The binder covered a patch formed by two short helical stretches and the neighbouring strands of a nonstructural protein from an unclassified Microviridae virus. All structures and binding effects described here are model predictions, and experiments might show something different.

Target sequence: MKLFAMLDKKAGHFLQPFPETSTIAALRGFEIAVNDAKSIFCRFPDDFSLMELADFDQETGQISPYATPQDLGSARTVLKKPAVQDTLPGVQ

Starting binder, a helical miniprotein of 86 residues: DPLLEALRRHVAEAAEERPDSEEDFEMAVMAALLKAMSGSPELQRRFAEKRDDPRLKELMRRMAREMRAGEVSDETMREILEVIRQ

Co-folded model of the target and the binder:
């Protein structure tokens, strides 16, 4: 299991950390959240990056932090809805 | 090439997560690329700008197919990195 957090680049701090079973699972959840039109990540995709922080051993409770957080990219890298705002500005 | 070496390492890591579906392999390719570029916000920005480039999309699909087949070629990795660096 691994630990992740969003980095809010405008606020200059990390949001609440959360676990996922793998990096693939975390990126899948990130892509889903970013492409949800209700999310702040969709509206401000350059302001948020997903960061991978540590391994977490579920058997022992040991947290093994990485030397540096691994930057998995901003919300823009997984955003797949480029044209909706051009055709339907305002409330969707 | 330090970036190629990083990508090769992260491709192996992503394959160890045992992707199953076609979507999982595509996400594994994304994870490997993003981790390889983790120290360079500039390269990650170029990658994000080129997400809709047909050449990059096809190369990423090729890498996913190669990962699913158990062998990702250095040629595919080099081509992807060359596109991103432009």
């Amino acid at each position: 299991m691994k630990l992740f957090a969003m980095l809010d680049k405008k606020a200059g701090h990390f949001l609440q950390p959360f676990p996922e079973t793998s990096t693939i699972a975390a990126l899948r959840g990130f892509e889903i959240a970013v492409n949800d039109a209700k999310s702040i990540f969709c509206r401000f995709p350059d302001d948020f990056s997903l960061m991978e922080l540590a391994d977490f051993d579920q058997e022992t409770g040991q947290i093994s932090p990485y030397a540096t957080p691994q930057d998995l990219g901003s919300a823009r890298t997984v955003l797949k809805k480029p044209a909706v705002q051009d055709t339907l500005p305002g409330v969707q | 090439d330090p970036l190629l070496e990083a990508l090769r390492r992260h491709v192996a890591e992503a394959a160890e997560e045992r992707p199953d579906s076609e979507e999982d392999f595509e996400m594994a390719v994304m994870a490997a690329l993003l981790k390889a570029m983790s120290g360079s916000p500039e390269l990650q920005r170029r990658f994000a700008e080129k997400r809709d480039d047909p050449r990059l999309k096809e190369l990423m699909r090729r890498m996913a197919r190669e990962m699913r087949a158990g062998e990702v070629s250095d040629e595919t990795m080099r081509e992807i990195l060359e596109v991103i660096r432009q």

On the target, one helix presented T23, I24, L27 and R28, the strands contributed K2, Q70, D71 and L72, and another helix carried R76, T77 and V78. The surface thus mixed aliphatic side chains with charged and polar groups. Each variant was made from, and compared with, the best design up to that point, called the parent sequence.

## Variant 1: positions 10, 35 and 49

According to the structural model, H10->R, K35->L and E49->D together increased binding to the target. In the binder's first helix, H10 had only grazed target Q70, whereas the longer arginine hydrogen-bonded to it. In the second helix, K35 had formed a salt bridge with target E52, a hydrogen bond to T23 and packing contacts with T23, Q70 and L72, but had also lain near the positive K2. Leucine kept only the packing against L72, giving up the polar contacts along with the likely repulsion. D49, in the third helix, brushed target R76, where E49 had made no steady contact. No single change could be credited, and all three were carried forward.

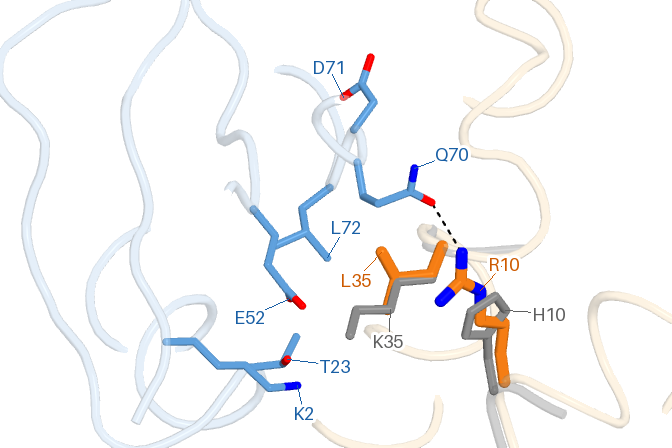
K35->L and H10->R near target K2, T23, E52, Q70 and L72, with old side chains gray, new ones orange and target residues blue. Here and below, any dashes link polar atoms that lie close in one sampled model; the text counts only contacts that most of the models share.

## Variant 2: positions 10, 35 and 47

This variant carried R10->K, L35->N and F47->M, and its predicted binding was greatly diminished. The changes affected the hydrogen bond to target Q70, the packing on L72 and the third helix's aromatic contact with T77. The model could not place the binder reliably, so the new contacts were unknown. A polar asparagine may have suited L72 poorly, but any of the three could have been responsible.

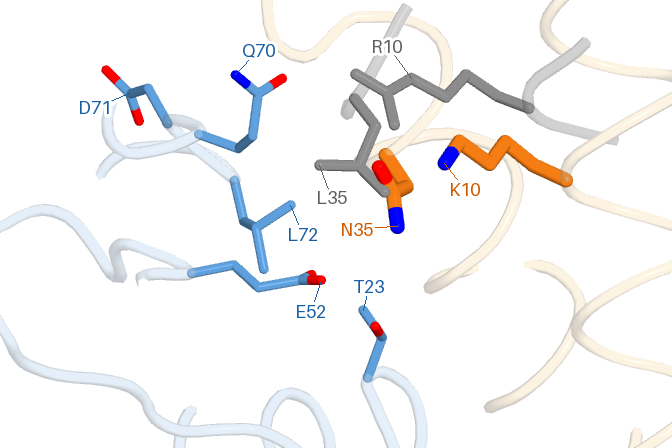
L35->N and R10->K, shown with target T23, E52, Q70, D71 and L72.

## Variant 3: positions 10, 44 and 48

With R10->M, Q44->H and A48->F, modelled binding fell far short of the parent sequence. Binder R10 had hydrogen-bonded to target Q70, while in the third helix Q44 had bonded to the D71 backbone and A48 had rested against R76 and T77. No dependable binding arrangement emerged. Methionine lacks arginine's hydrogen-bond donors, and phenylalanine may have crowded a space that fitted alanine, though these effects were not separated.

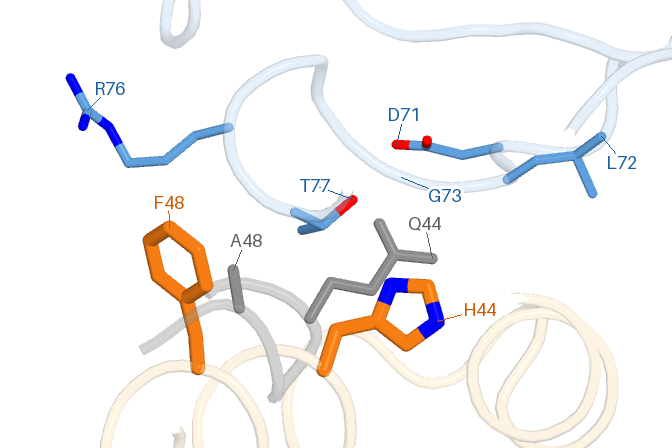
Q44->H and A48->F beside target D71, L72, G73, R76 and T77.

## Variant 4: position 35

Relative to the parent sequence, L35->V made a much poorer predicted binder. Leucine had packed against target L72, whereas valine met T23 instead. Binder M27 and A31 gained contacts with target R28 and I24, but binder R10 lost its bond to Q70 and E17 lost its salt bridge to K2. The shorter side chain probably could not reach L72 without the binder shifting.

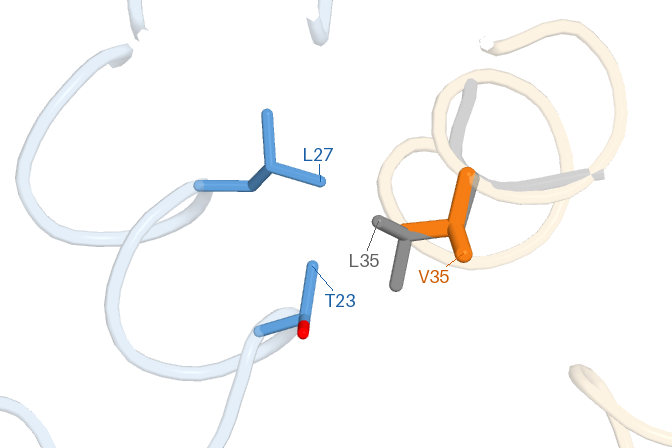
L35->V with target T23 and L27, the old binder laid onto the new pose.

## Variant 5: position 39

G39->N was judged by the model to be a probable gain in binding. Neither residue, in the loop after the binder's second helix, touched the target steadily, so contacts did not explain the result. Replacing a flexible glycine may have steadied the loop. N39 joined the parent sequence.

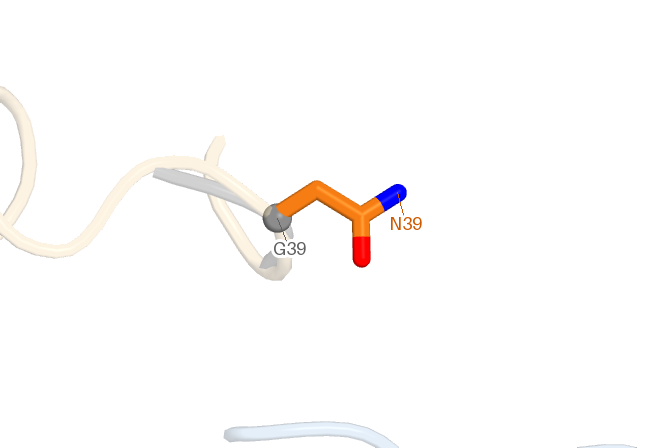
G39->N, with no target residue close enough to be drawn.

## Variant 6: positions 28, 30 and 31

In the structural model, A28->I, M30->K and A31->I sharply decreased binding. All lay in the binder's second helix, where A28 had packed on target I24, M30 had packed on L27, and A31 had lightly touched T23, L27 and L72. The resulting complex was too uncertain to interpret. Larger branched residues may have held the helix off the surface, or lysine may have brought a charge against a hydrophobic spot.

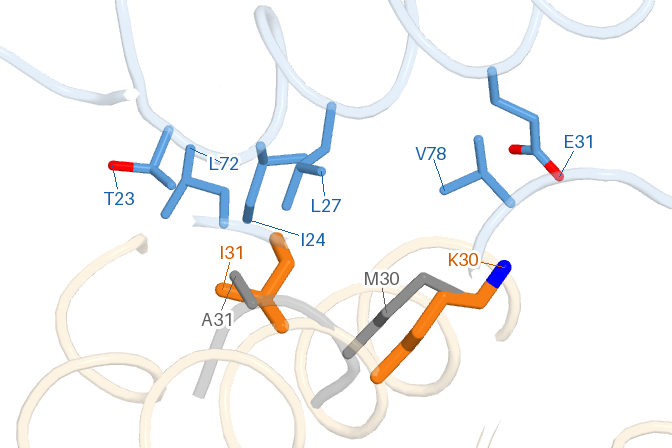
A31->I and M30->K among target T23, I24, L27, L72 and V78.

## Variant 7: position 27

With M27->N alone, computed binding was severely diminished. This methionine in the binder's second helix had lain across target I24, L27 and R28, and the asparagine variant had no reliable placement. A short polar amide was presumably a poor substitute for a long, flexible side chain covering nonpolar surface.

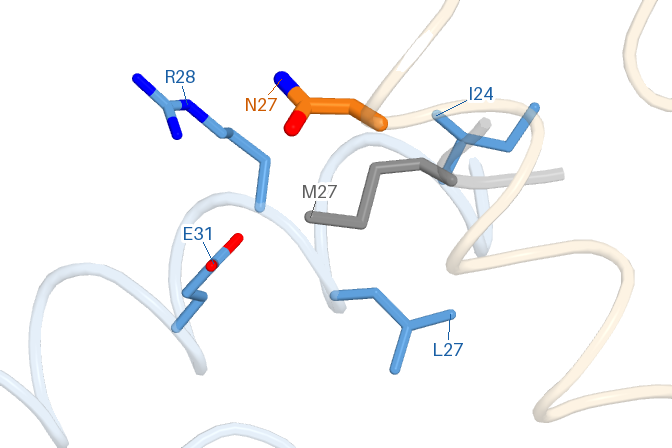
M27->N facing target I24, L27, R28 and E31.

## Variant 8: position 17

The E17->T variant was predicted to underperform the parent sequence by a wide margin. From the binder's first helix, E17 had formed a salt bridge with target K2, packed along S22, T23 and I24, and hydrogen-bonded to T23 and to the backbone of T23 and I24. Threonine kept only the packing on I24. Contacts shifted elsewhere too, with binder S38 replacing R10 as the partner of target Q70. A carboxylate is well suited to the exposed backbone NH groups at the start of a helix, and threonine probably lacked both the reach and the charge for this site.

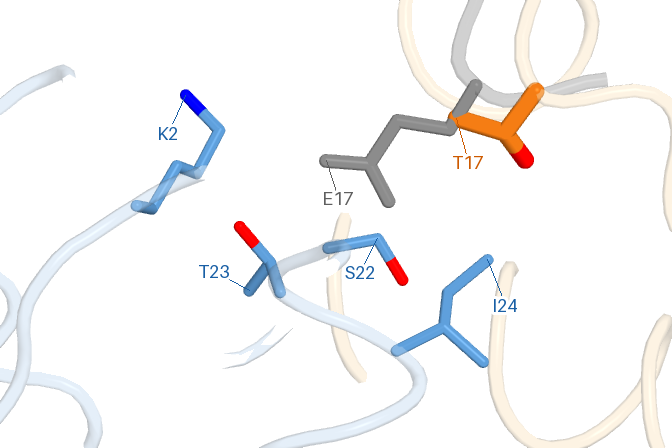
E17->T next to target K2, S22, T23 and I24.

## Variant 9: position 40

Compared with the parent sequence, S40->R made a better binder in the model. This loop position had no steady target contact before or after, and a salt bridge between binder E23 and target R28 disappeared. The contacts therefore offered no explanation for the gain. R40 was carried forward.

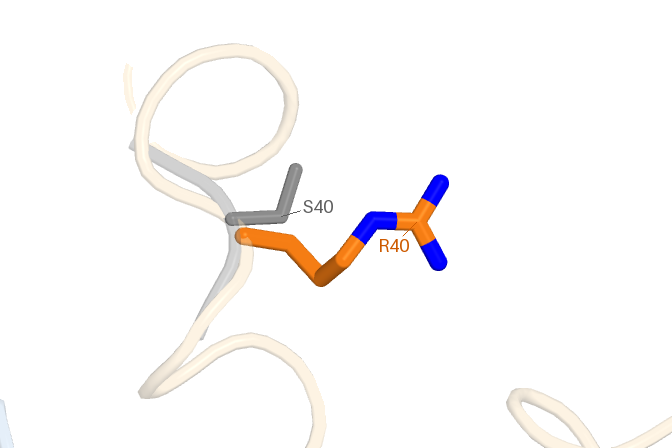
S40->R, with no target residue near enough to appear.

## Variant 10: position 20

D20->E was predicted to be a roughly neutral change. It lengthened an acidic side chain in the loop after the binder's first helix, and neither form engaged the target steadily. The parent sequence kept D20.

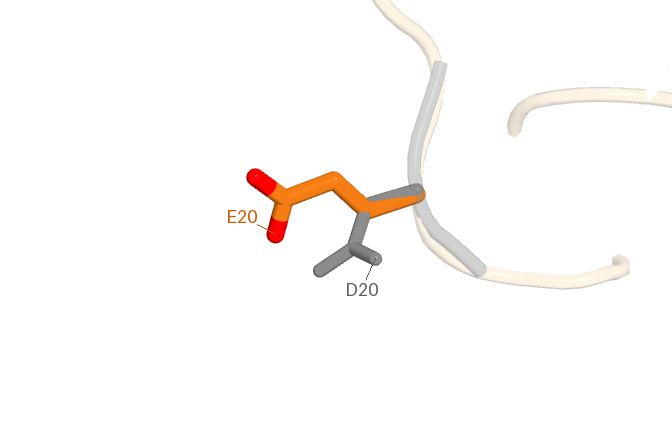
D20->E, with no target residue within drawing range.

## Variant 11: position 30

According to the model, M30->L left binding essentially unaffected. Leucine packed on target L27 as methionine had, suggesting that either medium-sized hydrophobic residue could serve at this point on the second helix. M30 was retained.

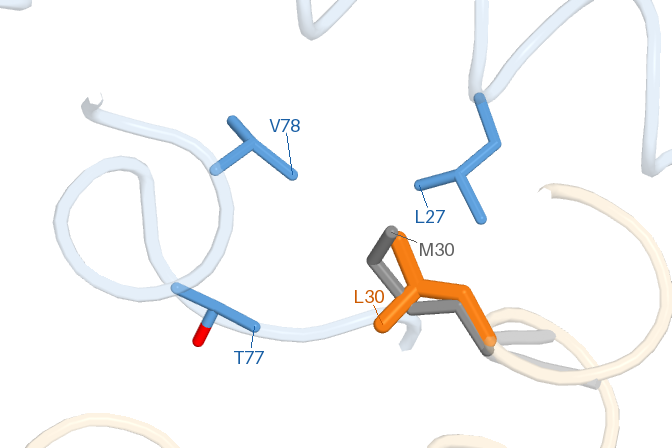
M30->L alongside target L27, T77 and V78.

## Variant 12: positions 10, 30 and 35

This variant combined R10->H, M30->L and L35->K, and predicted binding was diminished. H10 only skimmed target Q70, without arginine's hydrogen bond. K35 recovered its bonds to target E52 and T23 and packed on T23 and L72, but again sat near K2. Binder L30 made only glancing contact with target L27 and V78, and binder M27 lost its packing on R28. Since M30->L alone had been neutral, the return to the starting residues at 10 and 35 was the likelier cause, although their shares were unresolved.

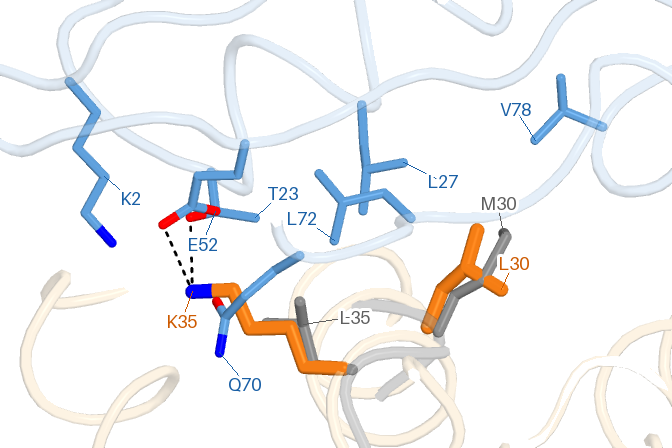
L35->K and M30->L with target K2, T23, L27, E52, L72 and V78.

## Variant 13: position 21

The S21->T variant's modelled binding paralleled that of the parent sequence. Neither loop residue made steady contact with the target. Binder E23 regained its salt bridge to target R28 without evident benefit, suggesting that this pairing mattered little. The change was not kept.

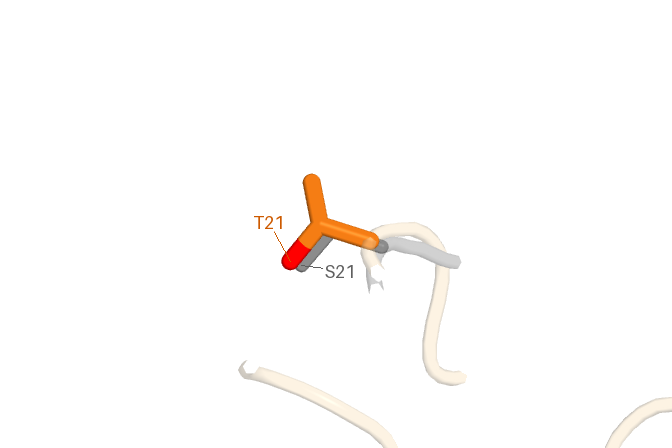
S21->T, with no target residue close enough to be shown.

## Variant 14: position 35

Relative to the parent sequence, L35->F made a far weaker predicted binder. The ring still packed on target L72 and also reached E52 and Q70, while binder S38 and N39 gained bonds to Q70 and the D71 backbone. However, binder R10 lost Q70, and E17 lost its bonds to K2 and the T23 side chain. The added bulk appeared to displace the first helix. With valine also disfavored, the site seemed to select for leucine's size and shape as well as its hydrophobicity.

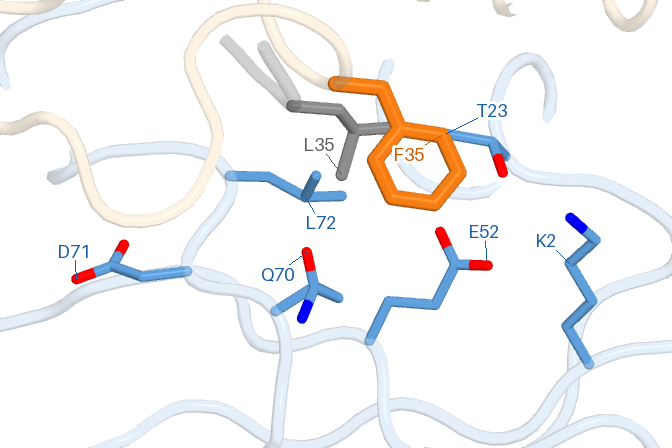
L35->F amid target K2, T23, E52, Q70, D71 and L72.

## Variant 15: position 10

R10->V was assessed as probably a much worse binder. Arginine had hydrogen-bonded to target Q70, while valine made no steady contact. Binder S38 took up Q70 and N39 bonded to the P69 backbone, but E17 lost its salt bridge to K2 and its hydrogen bonds to T23. The long polar side chain may have helped hold the first helix where E17 could engage.

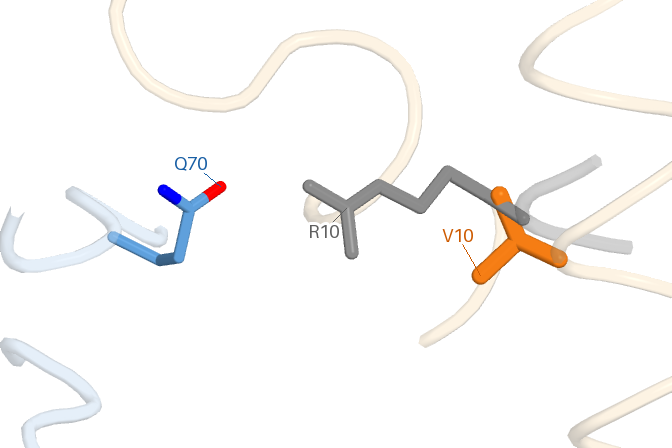
R10->V opposite target Q70.

## Variant 16: position 57

The structural model indicated that K57->R left binding about the same. The change preserved a positive charge in the binder's fourth helix, where neither residue had steady contact with the target. K57 remained in the parent sequence.

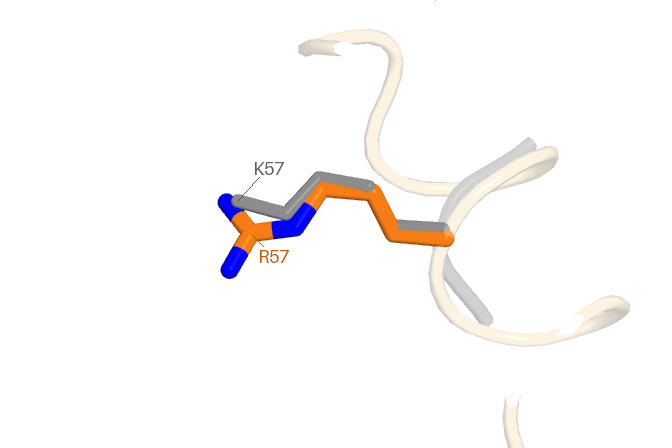
K57->R, with no target residue near enough to be drawn.

## Variant 17: positions 11, 30 and 68

With V11->A, M30->L and R68->A, predicted binding was greatly diminished. Positions 11 and 68, in the binder's first and fourth helices, had no steady target contacts before or after. L30 only brushed target L27 and V78, where methionine had packed on L27. Binder E17 and P19 lost their packing on target T23 and I24, although binder D52 gained a salt bridge to K81. Because M30->L had been tolerated alone, one or both alanines may have disturbed the binder's own fold, but the contacts did not establish this.

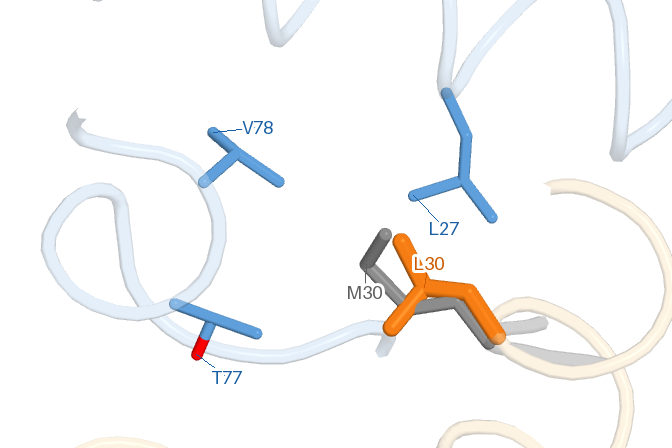
M30->L near target L27, T77 and V78.

## Variant 18: position 44

The Q44->E variant's computed binding fell well below that of the parent sequence. Glutamine had hydrogen-bonded to the backbone of target D71. Glutamate instead packed on G73 and T77 and bonded to the S74 backbone, with its charge close to the acidic D71. Binder R10 lost Q70, and E17 lost its bonds to K2 and the T23 backbone. Removing the amide donor and adding repulsion probably pushed the binder out of position.

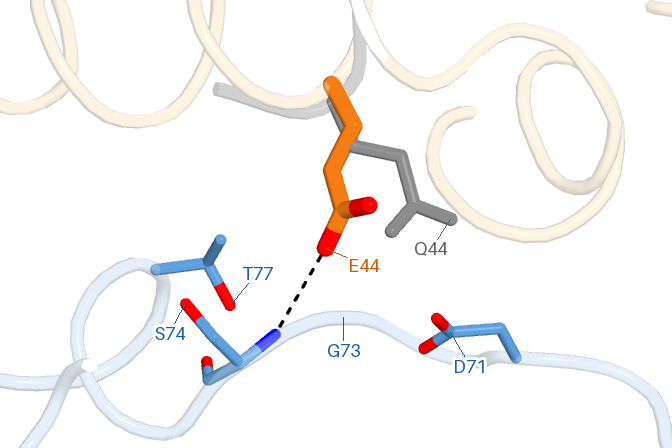
Q44->E beside target D71, G73, S74 and T77.

## The best design and what the target favored

Variant 9 was the best design overall, carrying H10->R, K35->L, G39->N, S40->R and E49->D. Its modelled interface was confident, and its predicted binding was far better than that of the starting binder.

Final sequence: DPLLEALRRRVAEAAEERPDSEEDFEMAVMAALLLAMSNRPELQRRFADKRDDPRLKELMRRMAREMRAGEVSDETMREILEVIRQ

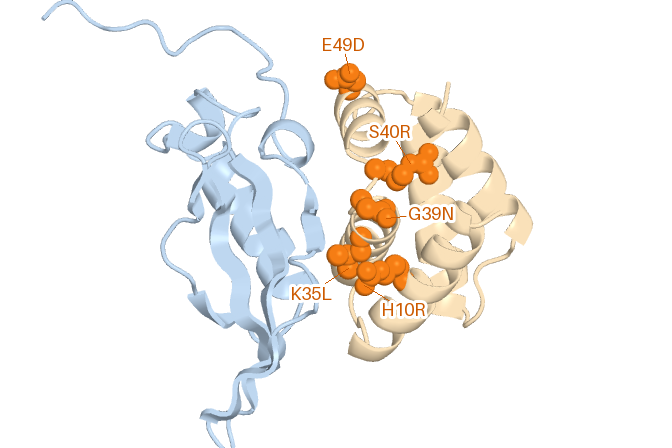
The whole final complex, with the target pale blue, the binder pale orange and side chains that differ from the start as orange spheres.

The predictions favored a hydrophobic centre on the binder's second helix. M27 covered target I24, L27 and R28, methionine or leucine at 30 met L27, and leucine at 35 fitted against L72. Binder L34, F47 and the small A28 and A48 completed the packing, though none was varied alone.

Around that centre, the model favored glutamate at 17 for target K2 and the T23 and I24 backbone, arginine at 10 for Q70, and neutral glutamine at 44 for the D71 backbone. N39 and R40 also helped, for reasons the contacts did not reveal, while conservative changes at 20, 21 and 57 made little difference.

The predictions argued against a short polar residue at 27, valine or phenylalanine at 35, short side chains at 10 and 17, and a negative charge at 44. New contacts elsewhere did not compensate in the variants that loosened the hold of binder R10 and E17 on the target.